The target is the bacterial ribonuclease VapC: MYLLDTNICIYAIKKKPIFVLEQIKEKSKLGIYISTLTIAELEYGIENSSKIEENRIALLKYLSLFNILPFDDKDAIPYGKLKSKLRKEGRIIGPIDMLLAAQALSKDLVFVTNNTKEFERIEDLRLENWIE

The starting binder is a nanobody, numbered sequentially along its chain: EVQVVESGGGLVQPGGSLRLSCAASGFTSPFSDFSVGWYRQAPGNQHERVAIISKYGGELYPDSVKGRFTISRDNAKNTGYLQMNSLKSEDTAVYYCATILRKSRRDRYDYWGQGTQVTVSS

Here is the predicted structure of the unmutated complex.
């Protein structure tokens, strides 16, 4: 079961590269989740775009393919541990990326990102890169 | 040696309920460090994960059982549970408990039981 980061979702919506869509088709039976936090980032991107209505339709079609995962109180537990550890190491990642990593830990999901170097310091986080 | 033993399977009519138990013993790490998963396999099919509860208490269910199955755990008893309600004939399978310890991204230790049969038939 998989949790997609925001960048992977953007690549899939834009259909570039096409093998992201092939990965989605192959893995869909195993369960693919999209966080409400990622949806919030995508909604922000739509409002800043030159083609608001076109991009909203594309988002709605895209989201219909996946399971929506709200951030909940159980996800907050690994978030607190993760943020404390990274702060002590002097290695801060973006707040949304940290919340997504916490959701993946909390729900035992494989975190799918094109930036595995940013996340590989998180010891028990499973990572895949569907761009390569 | 780590042992995982399922119990609570059996024959039940459609619409009925069963509660499966997963007793774990013999591990060196606290049971609270493990995730607990329930899987099922019907003849000729692949394994399907029907529930998981992480060490943080996060739960996930596939759509096929969501709202009907509930996973839980009692860390003091080293036991996981699967409450199965509104059972259907398509729920007929061998059900397996897995206890999963992740020490790192690549160090994963899975401990599986032998399975318990669940048969839903009129």

All structures and outcomes here are computed predictions, not measurements.

The first design is K55Y+G57Q+R108Y. Binder K55 forms a salt bridge with target D124, G57 grazes target K74, and R108 sits near the like-charged target R126. Together the changes are predicted to favor complex formation, and this becomes the working design. Y55 hydrogen-bonds to D124 and rests against it, Q57 stays peripheral, and Y108 lies against R126. Relief of charge repulsion may contribute.

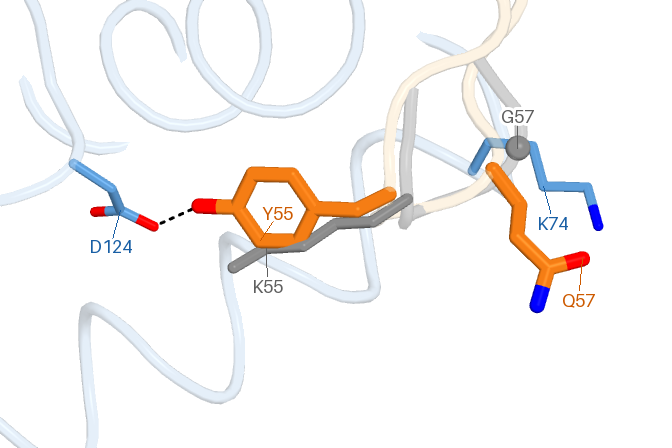
K55Y+G57Q near target K74 and D124, with old side chains gray, new ones orange and target residues blue. Each close-up shows one of several predicted models, with close polar atoms joined by dashes; the text counts only contacts that most of the models share.

Next, Y55K+E59T replaces the tyrosine on target D124 and a glutamate that brushes target K107. The binder is predicted to bind more loosely, so neither change is kept. K55 recovers its salt bridge, but binder R49, in the framework, loses a hydrogen bond to the K107 backbone. That loss or the missing tyrosine packing could be responsible.

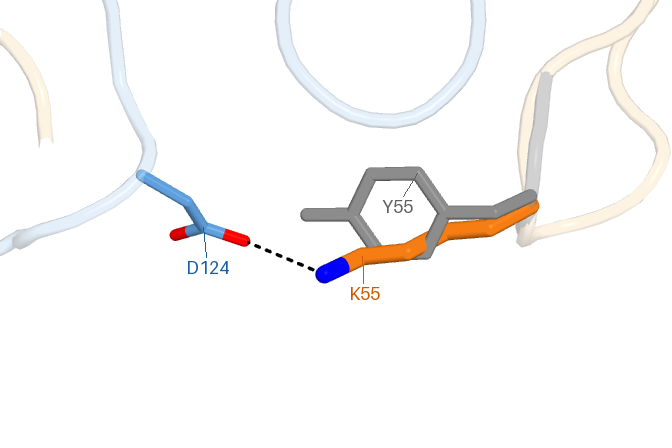
Y55K beside target D124.

S54Y+Q57W alters CDR2, where S54 hydrogen-bonds to the backbone of target S106 and Q57 skims target K74. The predicted grip is greatly loosened, and the working design stays. No reliable binding pose emerges, so the new contacts are unknown. A ring may simply not fit where serine approaches the target backbone.

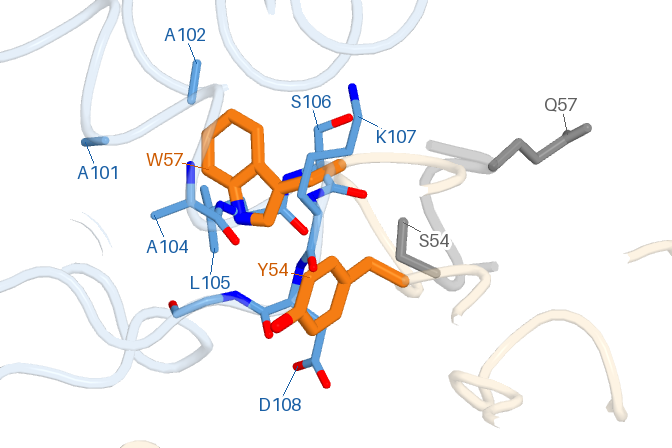
S54Y+Q57W laid onto the earlier pose, near target L105, S106, K107 and D108.

S54T+Y55K changes that same serine and the tyrosine on target D124. Contact with the target is expected to strengthen, and both changes are carried forward. T54 keeps the backbone hydrogen bond while nestling against target S106, K107 and D108, and K55 pairs with D124. Since Y55K also appeared in a poorer design, threonine's added methyl group is a plausible source of the gain, though it is not tested alone.

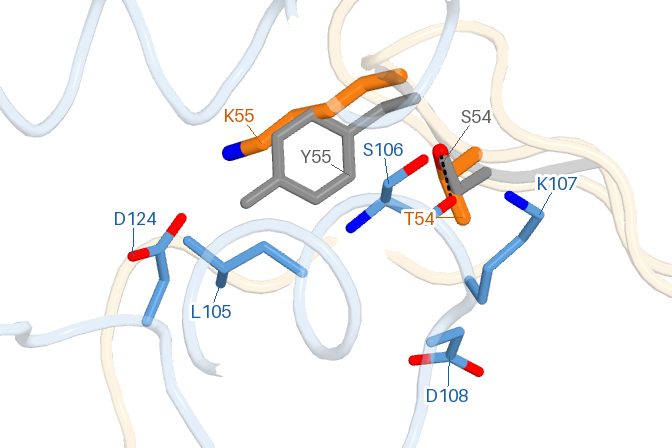
S54T+Y55K with target S106, K107, D108 and D124.

In G58P+R102K+S104T, the glycine lies lightly against target K74, S106 and K107, the arginine forms a salt bridge with target D108 and leans on R126, and the serine meets target E123. The set is expected to lower affinity sharply and is dropped. The binder cannot be placed with confidence. Proline may distort CDR2, or lysine may lack arginine's reach.

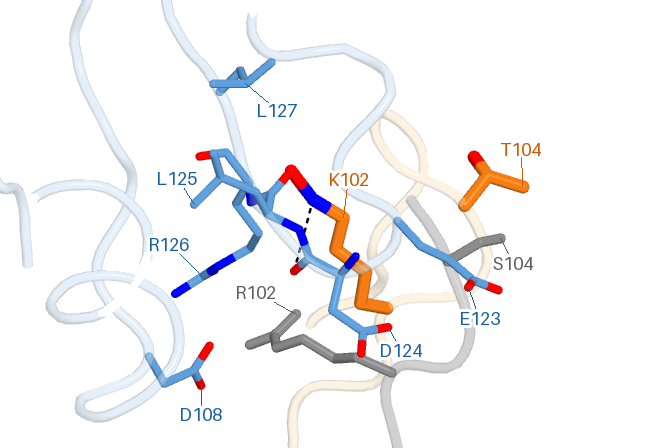
R102K+S104T near target D108, E123 and R126.

T54Y+K55N+L60W replaces the threonine bonded to target S106, the lysine paired with target D124, and a leucine seated on target Y33, K107 and L109. This is predicted to disfavor complex formation strongly, and the working design stands. With no dependable pose to inspect, crowding by the larger rings is only a reasonable guess.

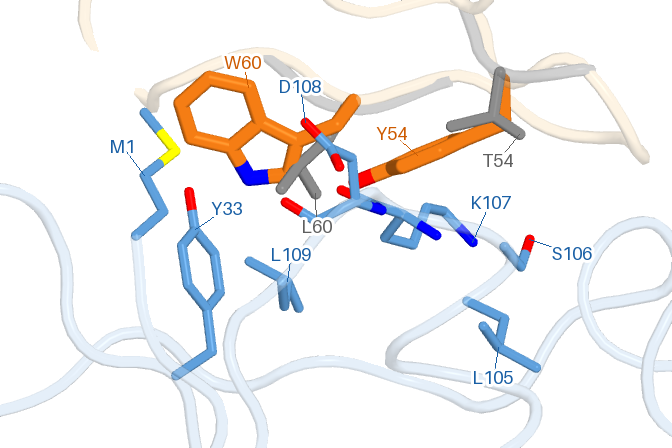
T54Y+L60W laid onto the earlier pose, near target Y33, S106, K107 and L109.

L60D+D107S changes that leucine again, along with a CDR3 aspartate that has no steady target contact. The binder is expected to bind far more loosely, so the pair is discarded. D60 hydrogen-bonds to target Y33 and still meets K107 but leaves L109, while binder S107 remains unengaged. Although binder R49 gains backbone hydrogen bonds, placing a charge on a largely nonpolar patch probably costs more.

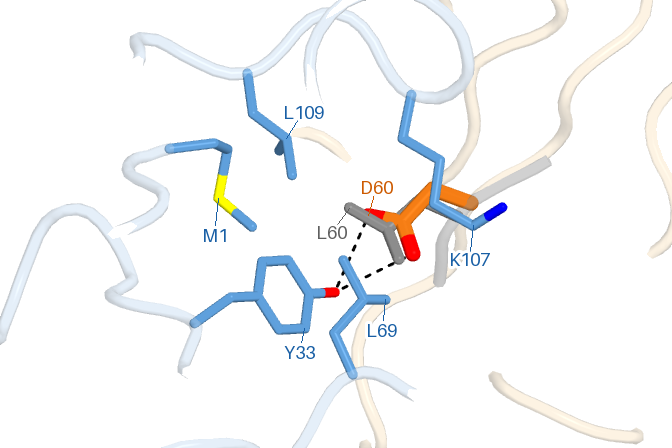
L60D beside target Y33, K107 and L109.

Consider I52T+Y56F+G58R. Binder I52 rests on target D108, Y56 covers target P78, L105 and S106 and hydrogen-bonds to D124, and G58 makes only glancing contact. The modelled grip is much weaker, and nothing is kept. The pose is uncertain, but phenylalanine lacks the bonding hydroxyl, threonine offers less nonpolar surface, and arginine may be repelled by target K74 and K107.

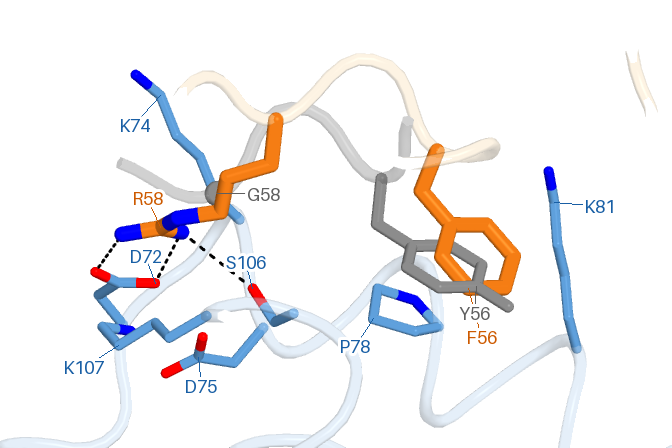
Y56F+G58R near target K74, P78, S106 and K107.

E59Y+L60I replaces the glutamate at the edge of target K107 and the leucine on target Y33, K107 and L109. Binding is predicted to persist about unchanged, so the working design is retained. I60 covers the same patch, suggesting that either aliphatic side chain suits it, and Y59 hardly engages. Elsewhere, gains and losses may cancel: binder R49 and Y61 add hydrogen bonds while R102 loses its salt bridge.

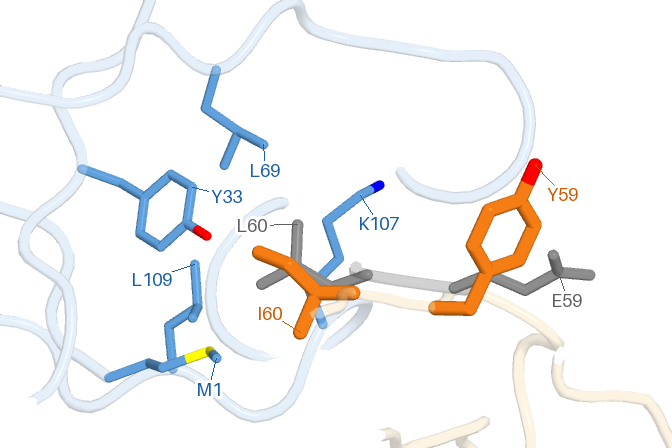
E59Y+L60I with target Y33, K107 and L109.

I52T+R102N+R105L changes the isoleucine and arginine that meet target D108, plus binder R105, which hydrogen-bonds to the backbone of target E120, I122, E123 and L125. Affinity is expected to fall steeply, and the design is set aside. No trustworthy pose results. Removing both arginines plausibly leaves CDR3 without its anchors.

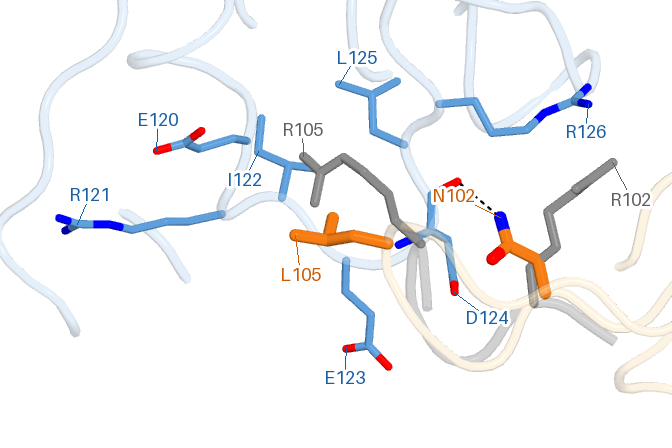
R102N+R105L near target E120, I122, E123, L125 and R126.

Q57G+Y108D removes a glutamine resting on target K74 and a tyrosine that now has no steady contact. The pair is predicted to favor complex formation and joins the working design. G57 only grazes K74, and the binder's new D108 just reaches target R126. Binder Y56 trades target S106 for I77, and R49 hydrogen-bonds to the backbone of target K107 and D108. Glycine may let CDR2 settle, and aspartate may complement R126's positive charge.

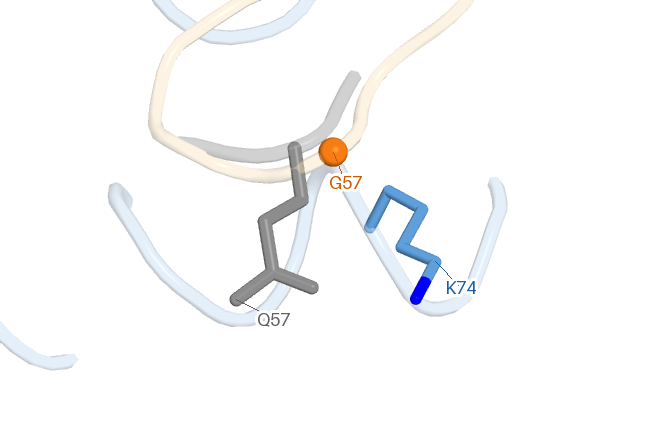
Q57G beside target K74.

G57Q+R105Y replaces the glycine near target K74 and the arginine bonded to the target backbone around E120 to L125. The binder is expected to bind more loosely, and the changes are dropped. Y105 keeps the main-chain hydrogen bond to target E123 and touches L127, but arginine's side-chain bonds are gone, which may explain the decline. Q57 makes little contact, while binder Y56 leaves target I77 and K81 for S106 and D124.

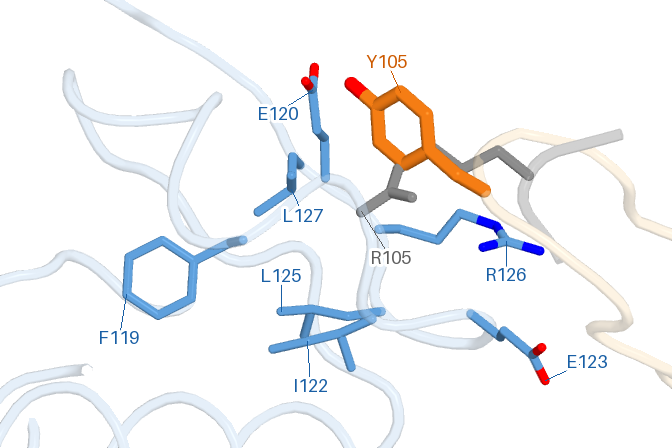
R105Y among target E120, E123, L125 and L127.

I100L+R102E alters an isoleucine that scarcely reaches target D108 and the arginine that forms a salt bridge with it. The predicted grip is greatly loosened, so the working design stays. L100 remains marginal, whereas E102 loses the bridge and sits near the negative target D124. Binder R49 also loses contacts. The charge reversal is the likelier cause.

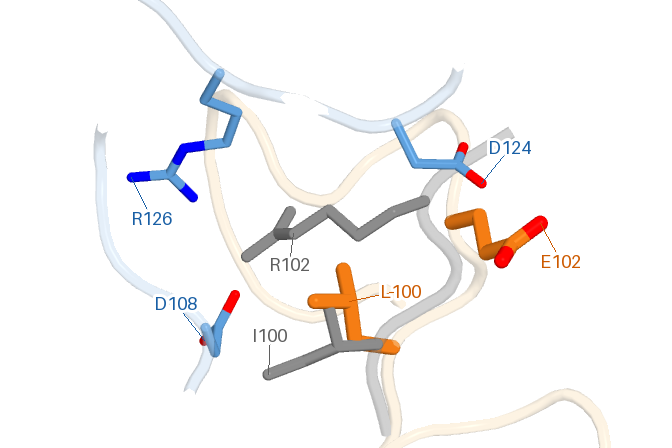
I100L+R102E with target D108, D124 and R126.

T54V+S104N replaces the threonine bonded to the target S106 backbone and a serine now only skirting target E123 and D124. Contact is predicted to weaken greatly, and neither change is adopted. The complex has no convincing pose. Valine resembles threonine in shape but has no hydroxyl, which points to the hydrogen bond, although S104N could also contribute.

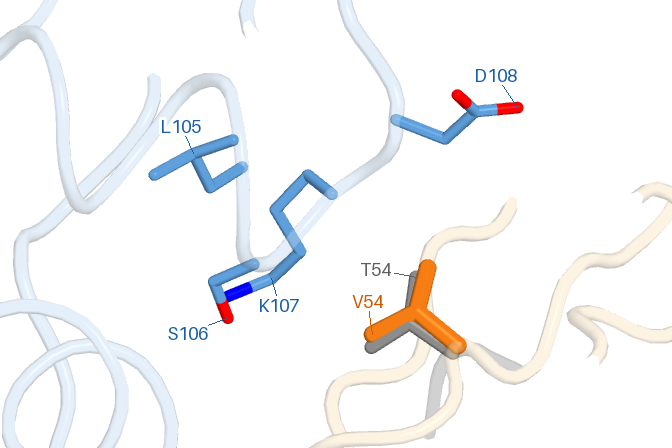
T54V near target S106, K107 and D108.

G57R+R105L again changes the glycine beside target K74 and the arginine holding the target backbone. It is expected to disfavor complex formation strongly and is not kept. R57 lies against K74, but L105 makes no lasting contact, and binder Y56 loses target I77 and K81. Leucine's side chain cannot donate hydrogen bonds, so this part of CDR3 probably loses its hold.

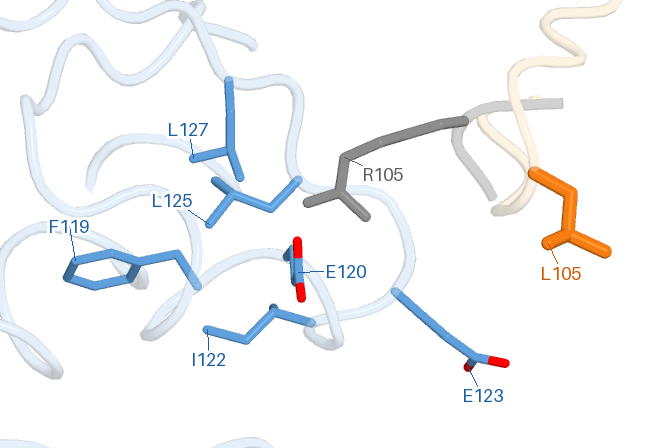
R105L near target E120, I122, E123 and L125.

Y56N+E59M+R102K replaces the tyrosine spread over target I77, P78, K81 and L105, the glutamate bordering target K107, and the arginine paired with target D108. The binder is predicted to bind much more loosely, and the working design stands. The variant's placement is unresolved. Asparagine is probably too small and polar for the tyrosine's patch, and lysine may be a poor substitute for arginine.

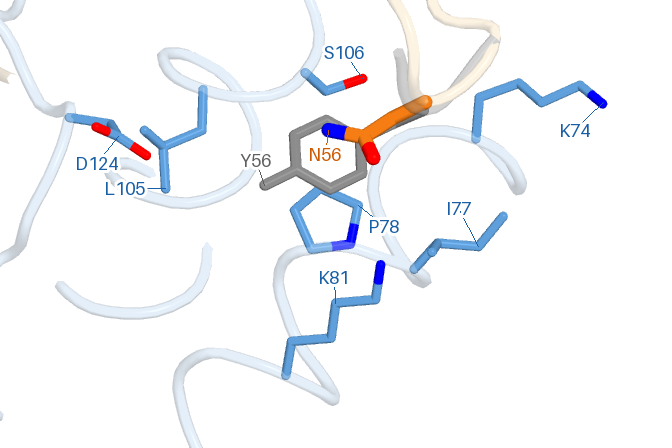
Y56N among target I77, P78, K81 and L105.

G58S+R102G changes the glycine close to target K74, S106 and K107, and the same arginine on target D108. It is expected to lower affinity greatly and is rejected. S58 gains hydrogen bonds to S106 and K107, but G102 merely brushes target D124, and binder R49 loses its bonds to the target backbone. The new bonds apparently cannot repay these losses.

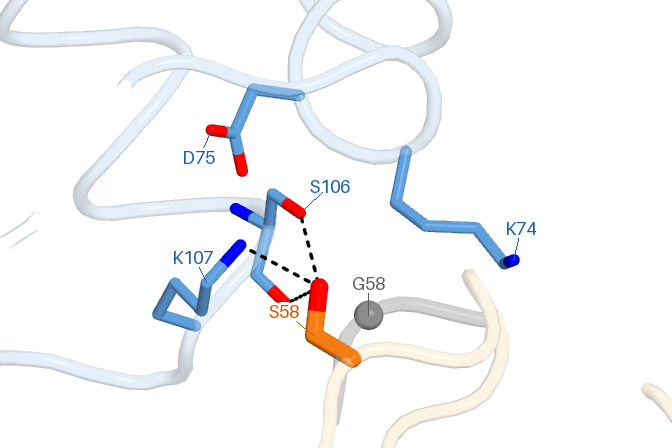
G58S with target K74, S106 and K107.

The best design overall differs from the start by S54T+R108D and is predicted to bind far better: EVQVVESGGGLVQPGGSLRLSCAASGFTSPFSDFSVGWYRQAPGNQHERVAIITKYGGELYPDSVKGRFTISRDNAKNTGYLQMNSLKSEDTAVYYCATILRKSRRDDYDYWGQGTQVTVSS

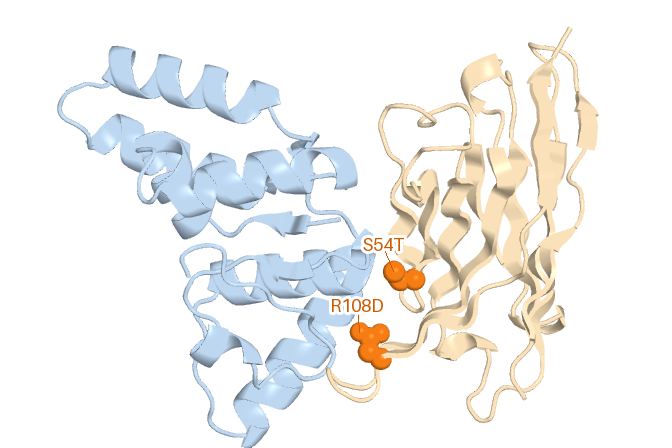
The final complex, with the target pale blue, the binder pale orange and the side chains of S54T+R108D as orange spheres.

The predictions favor a binder that holds VapC through CDR2 and CDR3, supported by framework R49 at target M1, K107 and D108. In CDR2, they favor isoleucine at 52, a small hydroxyl-bearing residue at 54, preferably threonine, tyrosine at 56 over target I77, P78, K81 and L105, and leucine or isoleucine at 60 against target Y33 and L109. In CDR3, they favor arginine at 102 for the salt bridge to target D108, and arginine at 105 for the target backbone from E120 to L125. At the margins, the best design has glycine at binder position 57 and aspartate at 108, near target R126.

The predictions argue against bulk or loss of the hydroxyl at binder position 54, an acid or large ring at 60, and replacement of Y56, G58, R102 or R105. Because every design combines changes, these preferences for single positions remain inferences.